The target is an integral membrane protein from Gracilibacillus, of which this sequence may be a single domain: MQINQFIKQNREDWERLETLITQLQKKKSYAVIEEFQHTYQKVARQLSYSQTYFPNDNVTNYLNEIVAKAHNVLYQSQQSSWKQAYHSFQLNL

The starting binder is a nanobody, numbered sequentially along its chain: QVQLVESGGGLVQPGGSLRLSCAASGFDISKYWFNWYRQVPGQGLEWVTSISIISITMYADSVKGRFTVSRDNPKSTVSLQMNSLKPEDTGVYYCMAFRLSDPDDYHWGQGTQVTVSS

This is the structural model for those sequences.
Amino acid sequence: MQINQFIKQNREDWERLETLITQLQKKKSYAVIEEFQHTYQKVARQLSYSQTYFPNDNVTNYLNEIVAKAHNVLYQSQQSSWKQAYHSFQLNL
Amino acid sequence: QVQLVESGGGLVQPGGSLRLSCAASGFDISKYWFNWYRQVPGQGLEWVTSISIISITMYADSVKGRFTVSRDNPKSTVSLQMNSLKPEDTGVYYCMAFRLSDPDDYHWGQGTQVTVSS
């Protein structure tokens, strides 16, 4: 697929992921985390495609950076969920 | 009314520095990408740099390492720090705001002149 077509098909997902990163940095909610995970996986697949077909394009550099930022946010959210689960388990003992 | 106003241009010697500002009014910049373009006399517009909603930055090879784009959403401003300026950097610099999901939603500034000359 041509790069202009690739951008056109996927740019809404990239804007959505940037928006979700901002939302999770301000406020954690289960619904936002769930949507974030779905959008993150979608953009990660688009990065893999872009690395294969457009390895030297600015789009691939951009996708690499947004996926890296999204991964760090997701890791922090998973850490919080695990701590809450552990705390709840201790209270029920 | 939506408006972008560039400022900070001027005459500077080679090796000097300038800081351009793009002041936005009439809209929330937090959802917009910003580009800087420049127009050199006798040539078309040249893309210089982009900054995403979350400040992911991209630069043309000709300015990498010398130019830094940044944004301050609370102040509704985007800035371009230009260091180690060369005569080739002479031109009219334009900021442009657009939505990534709807590129027909865009705004242009009127430009600011940068002249790099002895």

All structures and effects on binding described here come from computation, not measurement.

## Design 1: I53E

Ile53, in the nanobody's CDR2, rests against the target's Glu18 and hydrogen-bonds to it through the backbone. I53E replaces it with glutamate. Predicted binding is greatly reduced, and the starting sequence remains the template, the best design so far. No reliable binding mode emerges. A long, charged side chain may be hard to accommodate here, and this one also brings like charges together.

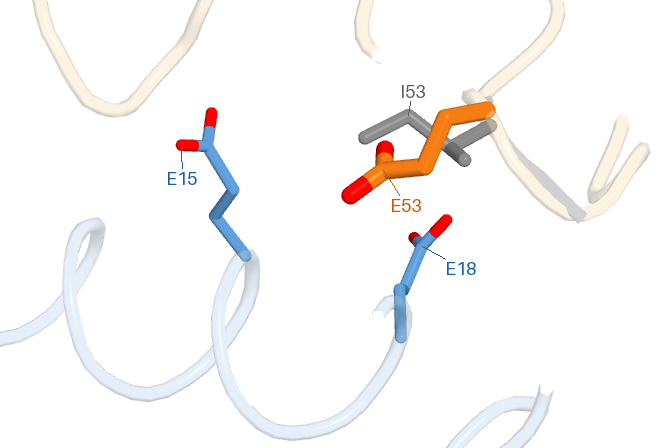
I53E overlaid on the template's pose near target Glu15 and Glu18, with the old side chain gray, the new one orange and target residues blue. Only one of the repeated predictions is pictured each time, with dashes for its possible hydrogen bonds; a bond that most other predictions lack is treated as absent in the text.

## Design 2: M58F

M58F puts an aromatic ring in place of CDR2's Met58, which lies against Asn58 and Tyr62 of the target. The design comes out far behind in the prediction and is set aside. Its position on the target is uncertain. Methionine can bend to follow a surface, and a rigid ring probably cannot fill the same space.

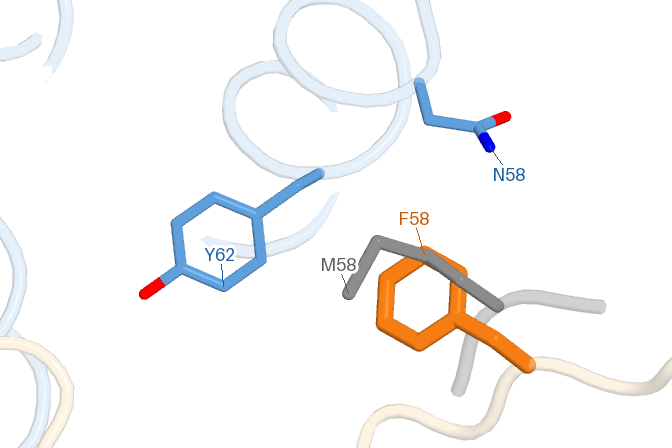
M58F beside target Asn58 and Tyr62.

## Design 3: I54F

Ile54 of CDR2 touches the target's Glu18 and Ile21, and its backbone hydrogen-bonds to Glu18. I54F keeps the position hydrophobic but enlarges it. This is predicted to weaken binding severely, leaving no trustworthy model of the complex. The ring may be too bulky to sit against the helix while the backbone stays within reach of Glu18.

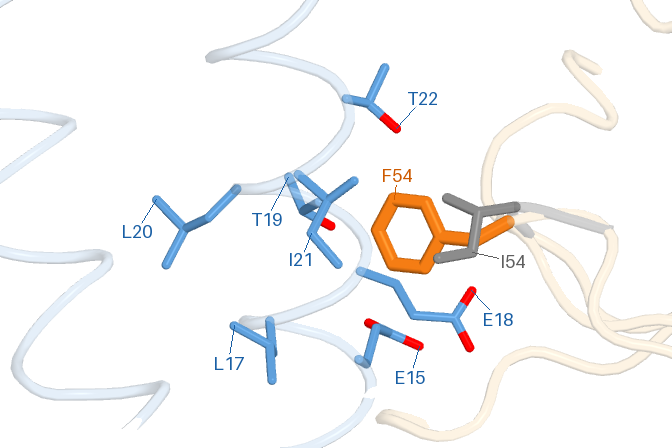
I54F overlaid on the template's pose, with target residues including Glu18, Ile21 and Thr22.

## Design 4: L100S

In CDR3, Leu100 lies against the target's Arg11, Trp14 and Glu15, with a backbone hydrogen bond to Glu15. L100S substitutes a small polar residue. Expected affinity falls sharply, and the nanobody cannot be placed with confidence. Serine could still offer the backbone bond, so the likelier loss is the nonpolar surface that covers Trp14 and the aliphatic parts of its charged neighbors.

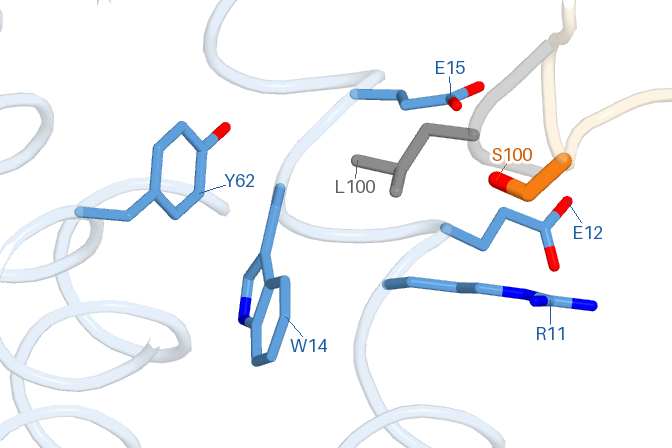
L100S with target residues including Arg11, Trp14 and Glu15.

## Design 5: I56L

I56L exchanges CDR2's Ile56 for its isomer. The original side chain nestles among Tyr62, Glu65, Ile66 and Lys69 on a target helix. Predicted binding is much reduced, and no dependable arrangement is found. Since size and hydrophobicity hardly change, shape is the probable cause: isoleucine branches at the beta carbon, leucine one carbon farther out.

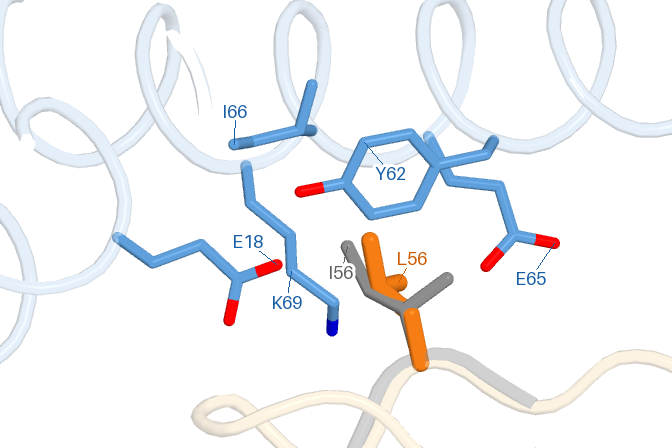
I56L overlaid on the template's pose among target Tyr62, Glu65, Ile66 and Lys69.

## Design 6: L100W

L100W places the largest side chain where the nanobody's Leu100 meets target Arg11, Trp14 and Glu15. The design falls well behind the template in the prediction. With no credible pose to inspect, the cause is unclear, although CDR3 as it sits in this template may have difficulty accommodating an indole.

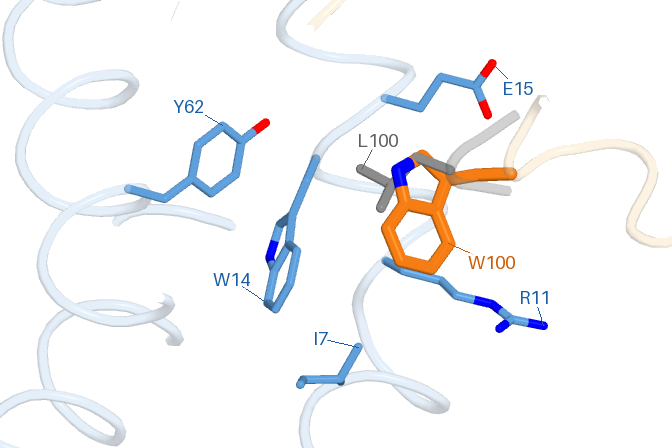
L100W with target residues including Arg11, Trp14 and Glu15.

## Design 7: S52P

Ser52 of CDR2 forms a hydrogen bond with the target's Glu18. S52P introduces proline, which is expected to reduce affinity greatly. The complex is no longer modelled with any certainty. Proline has no hydroxyl to offer the carboxylate, and its constrained backbone may also distort the loop that carries the nanobody's Ile53 and Ile54.

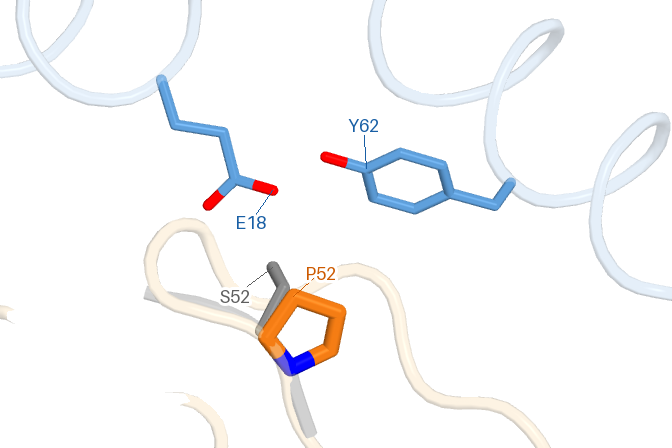
S52P overlaid on the template's pose near target Glu18 and Tyr62.

## Design 8: I53K

I53K puts a positive charge on the binder where Ile53 contacts the target's Glu18. The substitution is predicted to weaken binding heavily, and it yields no convincing pose. Because glutamate and lysine both fare poorly, repulsion alone is an inadequate explanation for this position. Their shared length, or the cost of partly burying either charge, is more plausible.

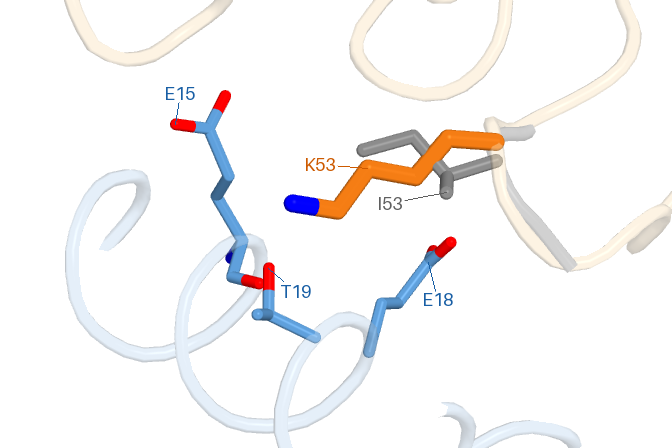
I53K overlaid on the template's pose near target Glu15, Glu18 and Thr19.

## Design 9: I54V

I54V removes a single methylene group from the binder's Ile54, which touches target Glu18 and Ile21. Predicted binding drops steeply, and the docking becomes uncertain. Valine preserves the beta branch but has less reach. Taken with the phenylalanine result, this suggests that the position tolerates only a narrow range of sizes.

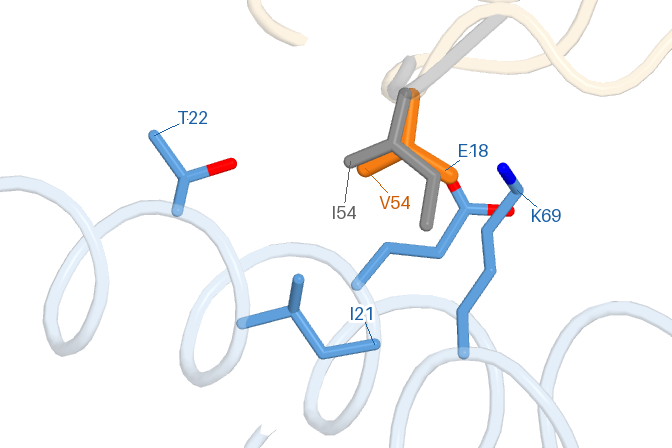
I54V overlaid on the template's pose near target Glu18, Ile21, Thr22 and Lys69.

## Design 10: I56D

With I56D, a carboxylate replaces the binder's Ile56 amid target Tyr62, Glu65, Ile66 and Lys69. This design also comes out far behind in the prediction, without a well-defined complex. Aspartate might in principle pair with Lys69, but it would neighbor Glu65 too, and it probably forfeits the close nonpolar fit against Tyr62 and Ile66.

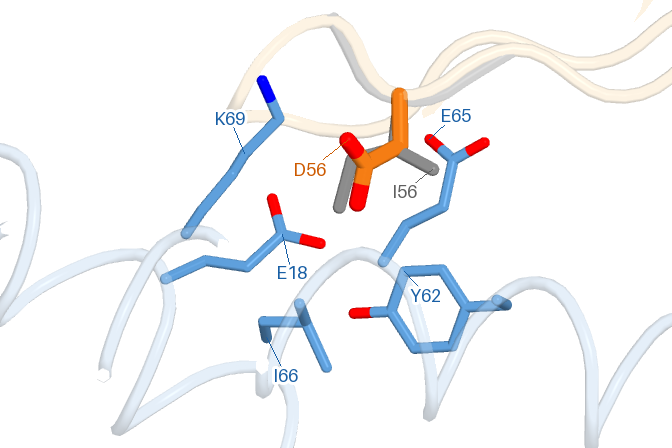
I56D overlaid on the template's pose among target Tyr62, Glu65, Ile66 and Lys69.

## Design 11: F98E

Phe98, in CDR3, makes no consistent contact with the target. F98E changes it to glutamate. Predicted binding is greatly improved, and this design becomes the template.

Glu98 forms a salt bridge with the target's Arg11. Elsewhere, the backbone of the binder's Tyr59 gains a hydrogen bond to target Asn58, while the binder's Pro103 loses contact with Arg11. The likely benefit is that a previously idle position now complements a positive charge on the target, although the accompanying adjustments may contribute.

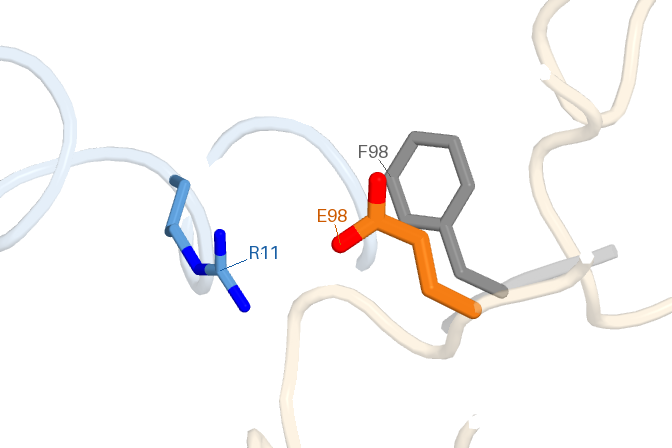
F98E beside target Arg11.

## Design 12: L100I

In the new template, the binder's Leu100 touches target Arg11 and makes backbone hydrogen bonds to Arg11 and Glu15. L100I moves the branch of its side chain closer to the backbone. A large loss of affinity is expected, so leucine is kept.

Ile100 touches both target residues but retains the backbone bond only to Arg11, and the salt bridge from the binder's Glu98 disappears. Beta branching may shift the loop enough to disturb these polar interactions together.

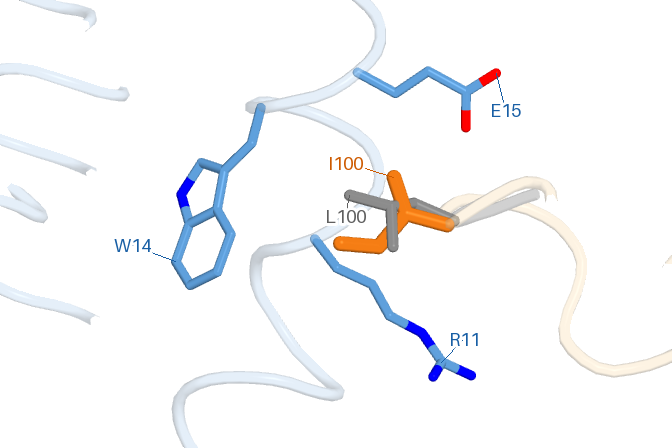
L100I with target Arg11, Trp14 and Glu15.

## Design 13: L100W

L100W now enters the template carrying F98E, where Leu100 contacts target Arg11 and its backbone bonds to Arg11 and Glu15. Predicted binding is essentially unchanged, and the template keeps its leucine.

Trp100 lies against Arg11, Trp14 and Glu15, holding the backbone bond to Glu15 but not to Arg11. The salt bridges from binder Glu98 to Arg11 and from binder Arg99 to Glu15 are both lost. The broad indole surface may compensate for them. The contrast with design 6 shows that a substitution's predicted effect can depend on the surrounding sequence.

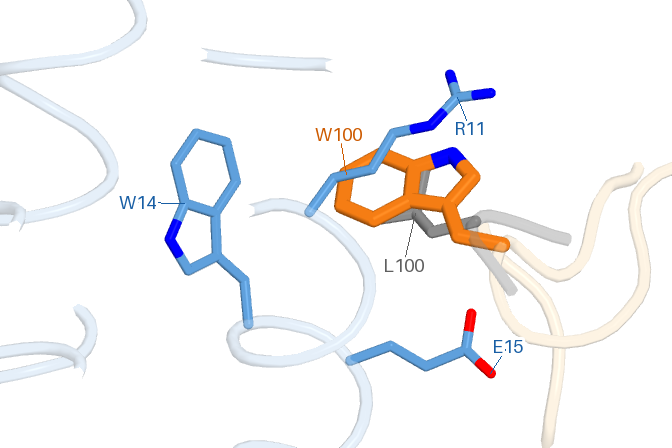
L100W with target Arg11, Trp14 and Glu15.

## Design 14: I56F

I56F offers an aromatic ring to the patch of target Tyr62, Glu65, Ile66 and Lys69 that the binder's Ile56 occupies. It is predicted to weaken binding drastically, and no secure placement results. An isomer, an acid and a larger hydrophobe have now all fallen short, which points to a site that selects for the particular shape of isoleucine.

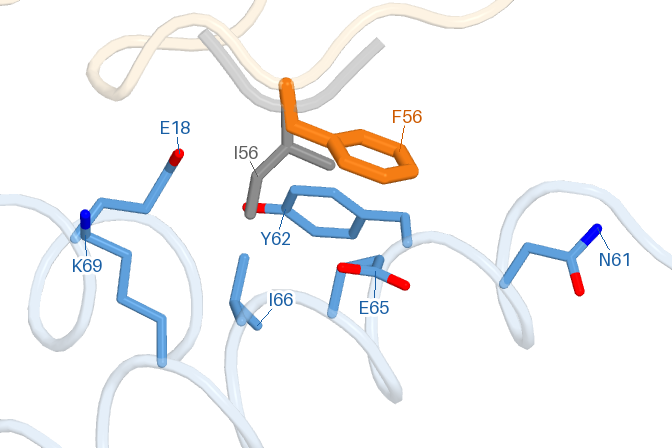
I56F with target residues including Tyr62, Glu65, Ile66 and Lys69.

## Design 15: W33Y

Trp33 of CDR1 rests against the target's Tyr62. W33Y substitutes a smaller aromatic residue bearing a hydroxyl. The design comes out about level in the prediction and is not carried forward.

Tyr33 touches target Glu15, Glu18 and Tyr62, and hydrogen-bonds to the latter two. These added contacts bring no net predicted gain, perhaps because the new bonds only repay the cost of taking polar groups out of water and giving up the larger ring.

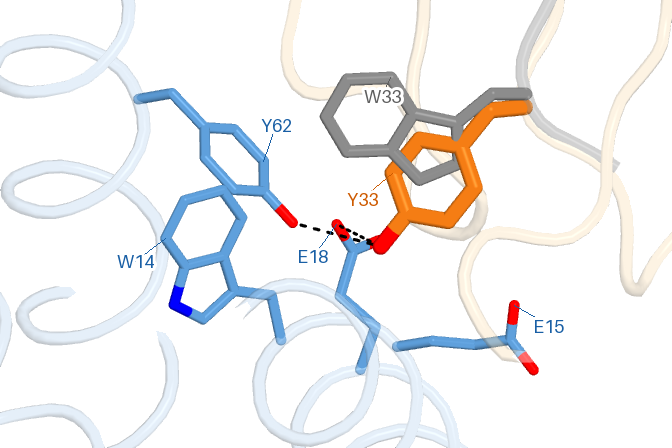
W33Y with target Trp14, Glu15, Glu18 and Tyr62.

## Design 16: I53A

I53A trims the binder's Ile53, which leans on target Glu18 and bonds to it through the backbone, to a methyl side chain. The substitution is expected to enhance affinity, and it joins F98E in the template.

Ala53 only grazes Glu18. The neighboring Ile54 loses its backbone bond to Glu18 and its contact with target Ile21. In exchange, the binder's Trp33 gains a hydrogen bond to Glu18, and its Arg99 settles against target Glu15. Removing bulk seems to let the nanobody seat differently, consistent with the poor predictions for long side chains here.

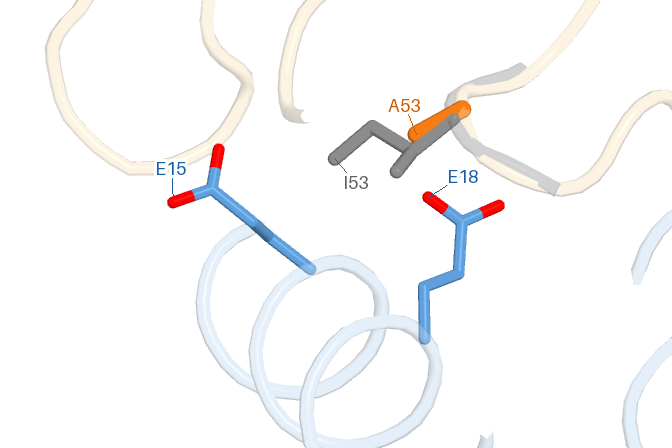
I53A near target Glu15 and Glu18.

## Design 17: I54T

The binder's Ile54 now contacts just Glu18 of the target. I54T keeps its beta branch while making it shorter and more polar. Predicted binding is sharply reduced, with no reliable pose. Like valine, threonine may lack the necessary nonpolar reach, though the sparse contacts of Ile54 in this template do not fully explain its importance.

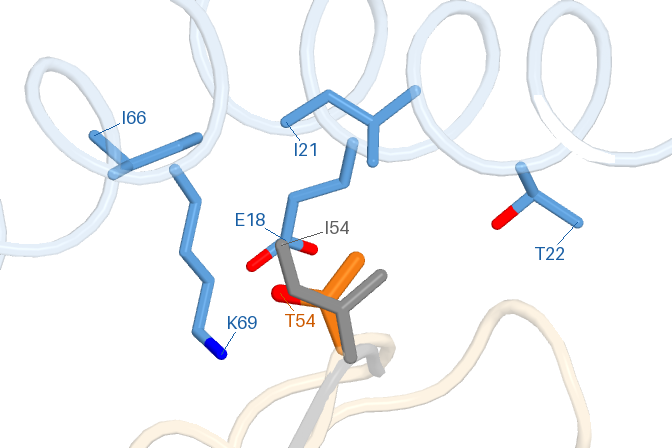
I54T overlaid on the template's pose, with target residues including Glu18, Ile21 and Thr22.

## Design 18: S52K

S52K replaces the binder's Ser52, still hydrogen-bonded to target Glu18, with a potential salt-bridge partner. The design ends up far behind in the prediction, and its binding mode is unresolved. Lysine is probably too long to present its amine where the hydroxyl sits. Together with proline, it suggests a need for a compact hydrogen-bond donor.

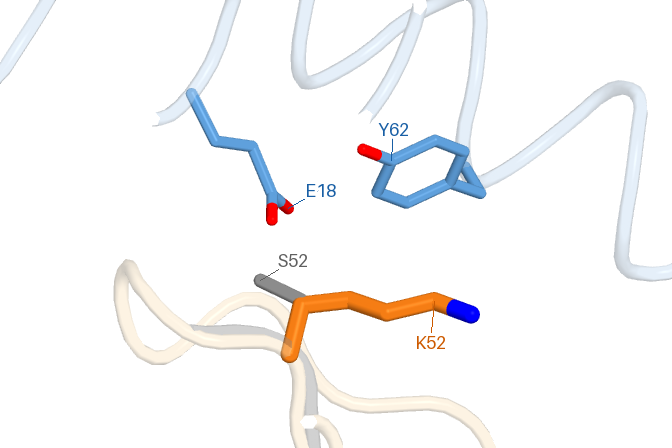
S52K overlaid on the template's pose near target Glu18 and Tyr62.

## Design 19: R99V

Arg99 of CDR3 lies along the target's Glu15 and forms a salt bridge with it, while its backbone hydrogen-bonds to target Arg11. R99V substitutes a short, uncharged side chain. This is predicted to weaken binding greatly, so arginine stays.

Val99 scarcely reaches Glu15. The binder's Trp33 also loses its bond to Glu18, and Leu100 parts from Trp14. New backbone bonds from Ala53 and Ile54 to Glu18, and a contact between Ser101 and target Glu12, do not make up the difference. Arginine probably both matches the charge of Glu15 and helps position the surrounding loops.

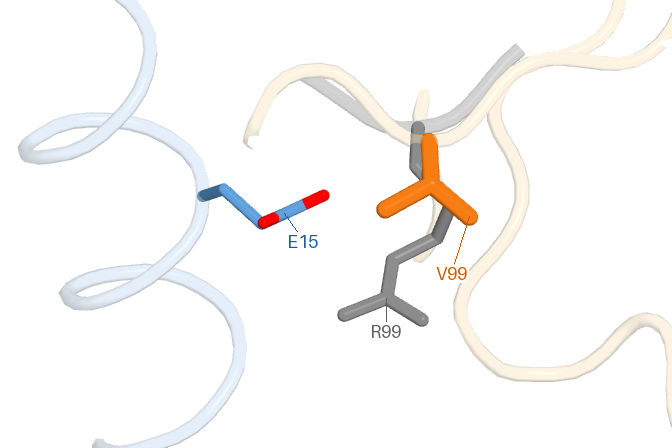
R99V beside target Glu15.

## What the target wants from a binder

The best design is design 16, carrying I53A/F98E. It comes out far ahead of the starting nanobody in the prediction, with a confidently modelled interface.

Its sequence is: QVQLVESGGGLVQPGGSLRLSCAASGFDISKYWFNWYRQVPGQGLEWVTSISAISITMYADSVKGRFTVSRDNPKSTVSLQMNSLKPEDTGVYYCMAERLSDPDDYHWGQGTQVTVSS

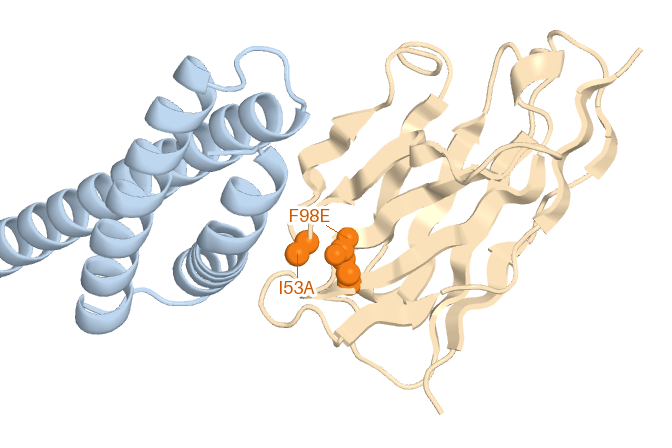
The whole final complex, with the target pale blue, the binder pale orange and the side chains of I53A/F98E as orange spheres.

The predictions favor a CDR3 that complements the charges on one helical stretch of the target: glutamate at binder position 98 for Arg11, and arginine at 99 for Glu15. Leu100 adds nonpolar contact with Arg11 and Trp14 and backbone bonds to Arg11 and Glu15. Tryptophan matches it only in the presence of F98E, and serine and isoleucine are disfavored where tried. Ser101, which is never varied, also hydrogen-bonds to Glu15.

Around the target's Glu18, the predictions favor a small donor at binder position 52, alanine at 53 and isoleucine at 54. Position 33 accepts either tryptophan or tyrosine against target Tyr62, as tested before I53A. On the helical stretch from target Asn58 to Lys69, the preferred residues are isoleucine at binder position 56 and flexible methionine at 58, with the untested framework Trp47 also touching Asn58.

The changes to avoid, by these predictions, are charged side chains at binder positions 52, 53 and 56, proline at 52, phenylalanine at 54, 56 and 58, and the loss of Arg99. Even conservative replacements of Ile54 and Ile56 are costly. The predicted gains come from giving an idle position a charged partner and from removing bulk beside Glu18, while leaving the closely fitted side chains in place.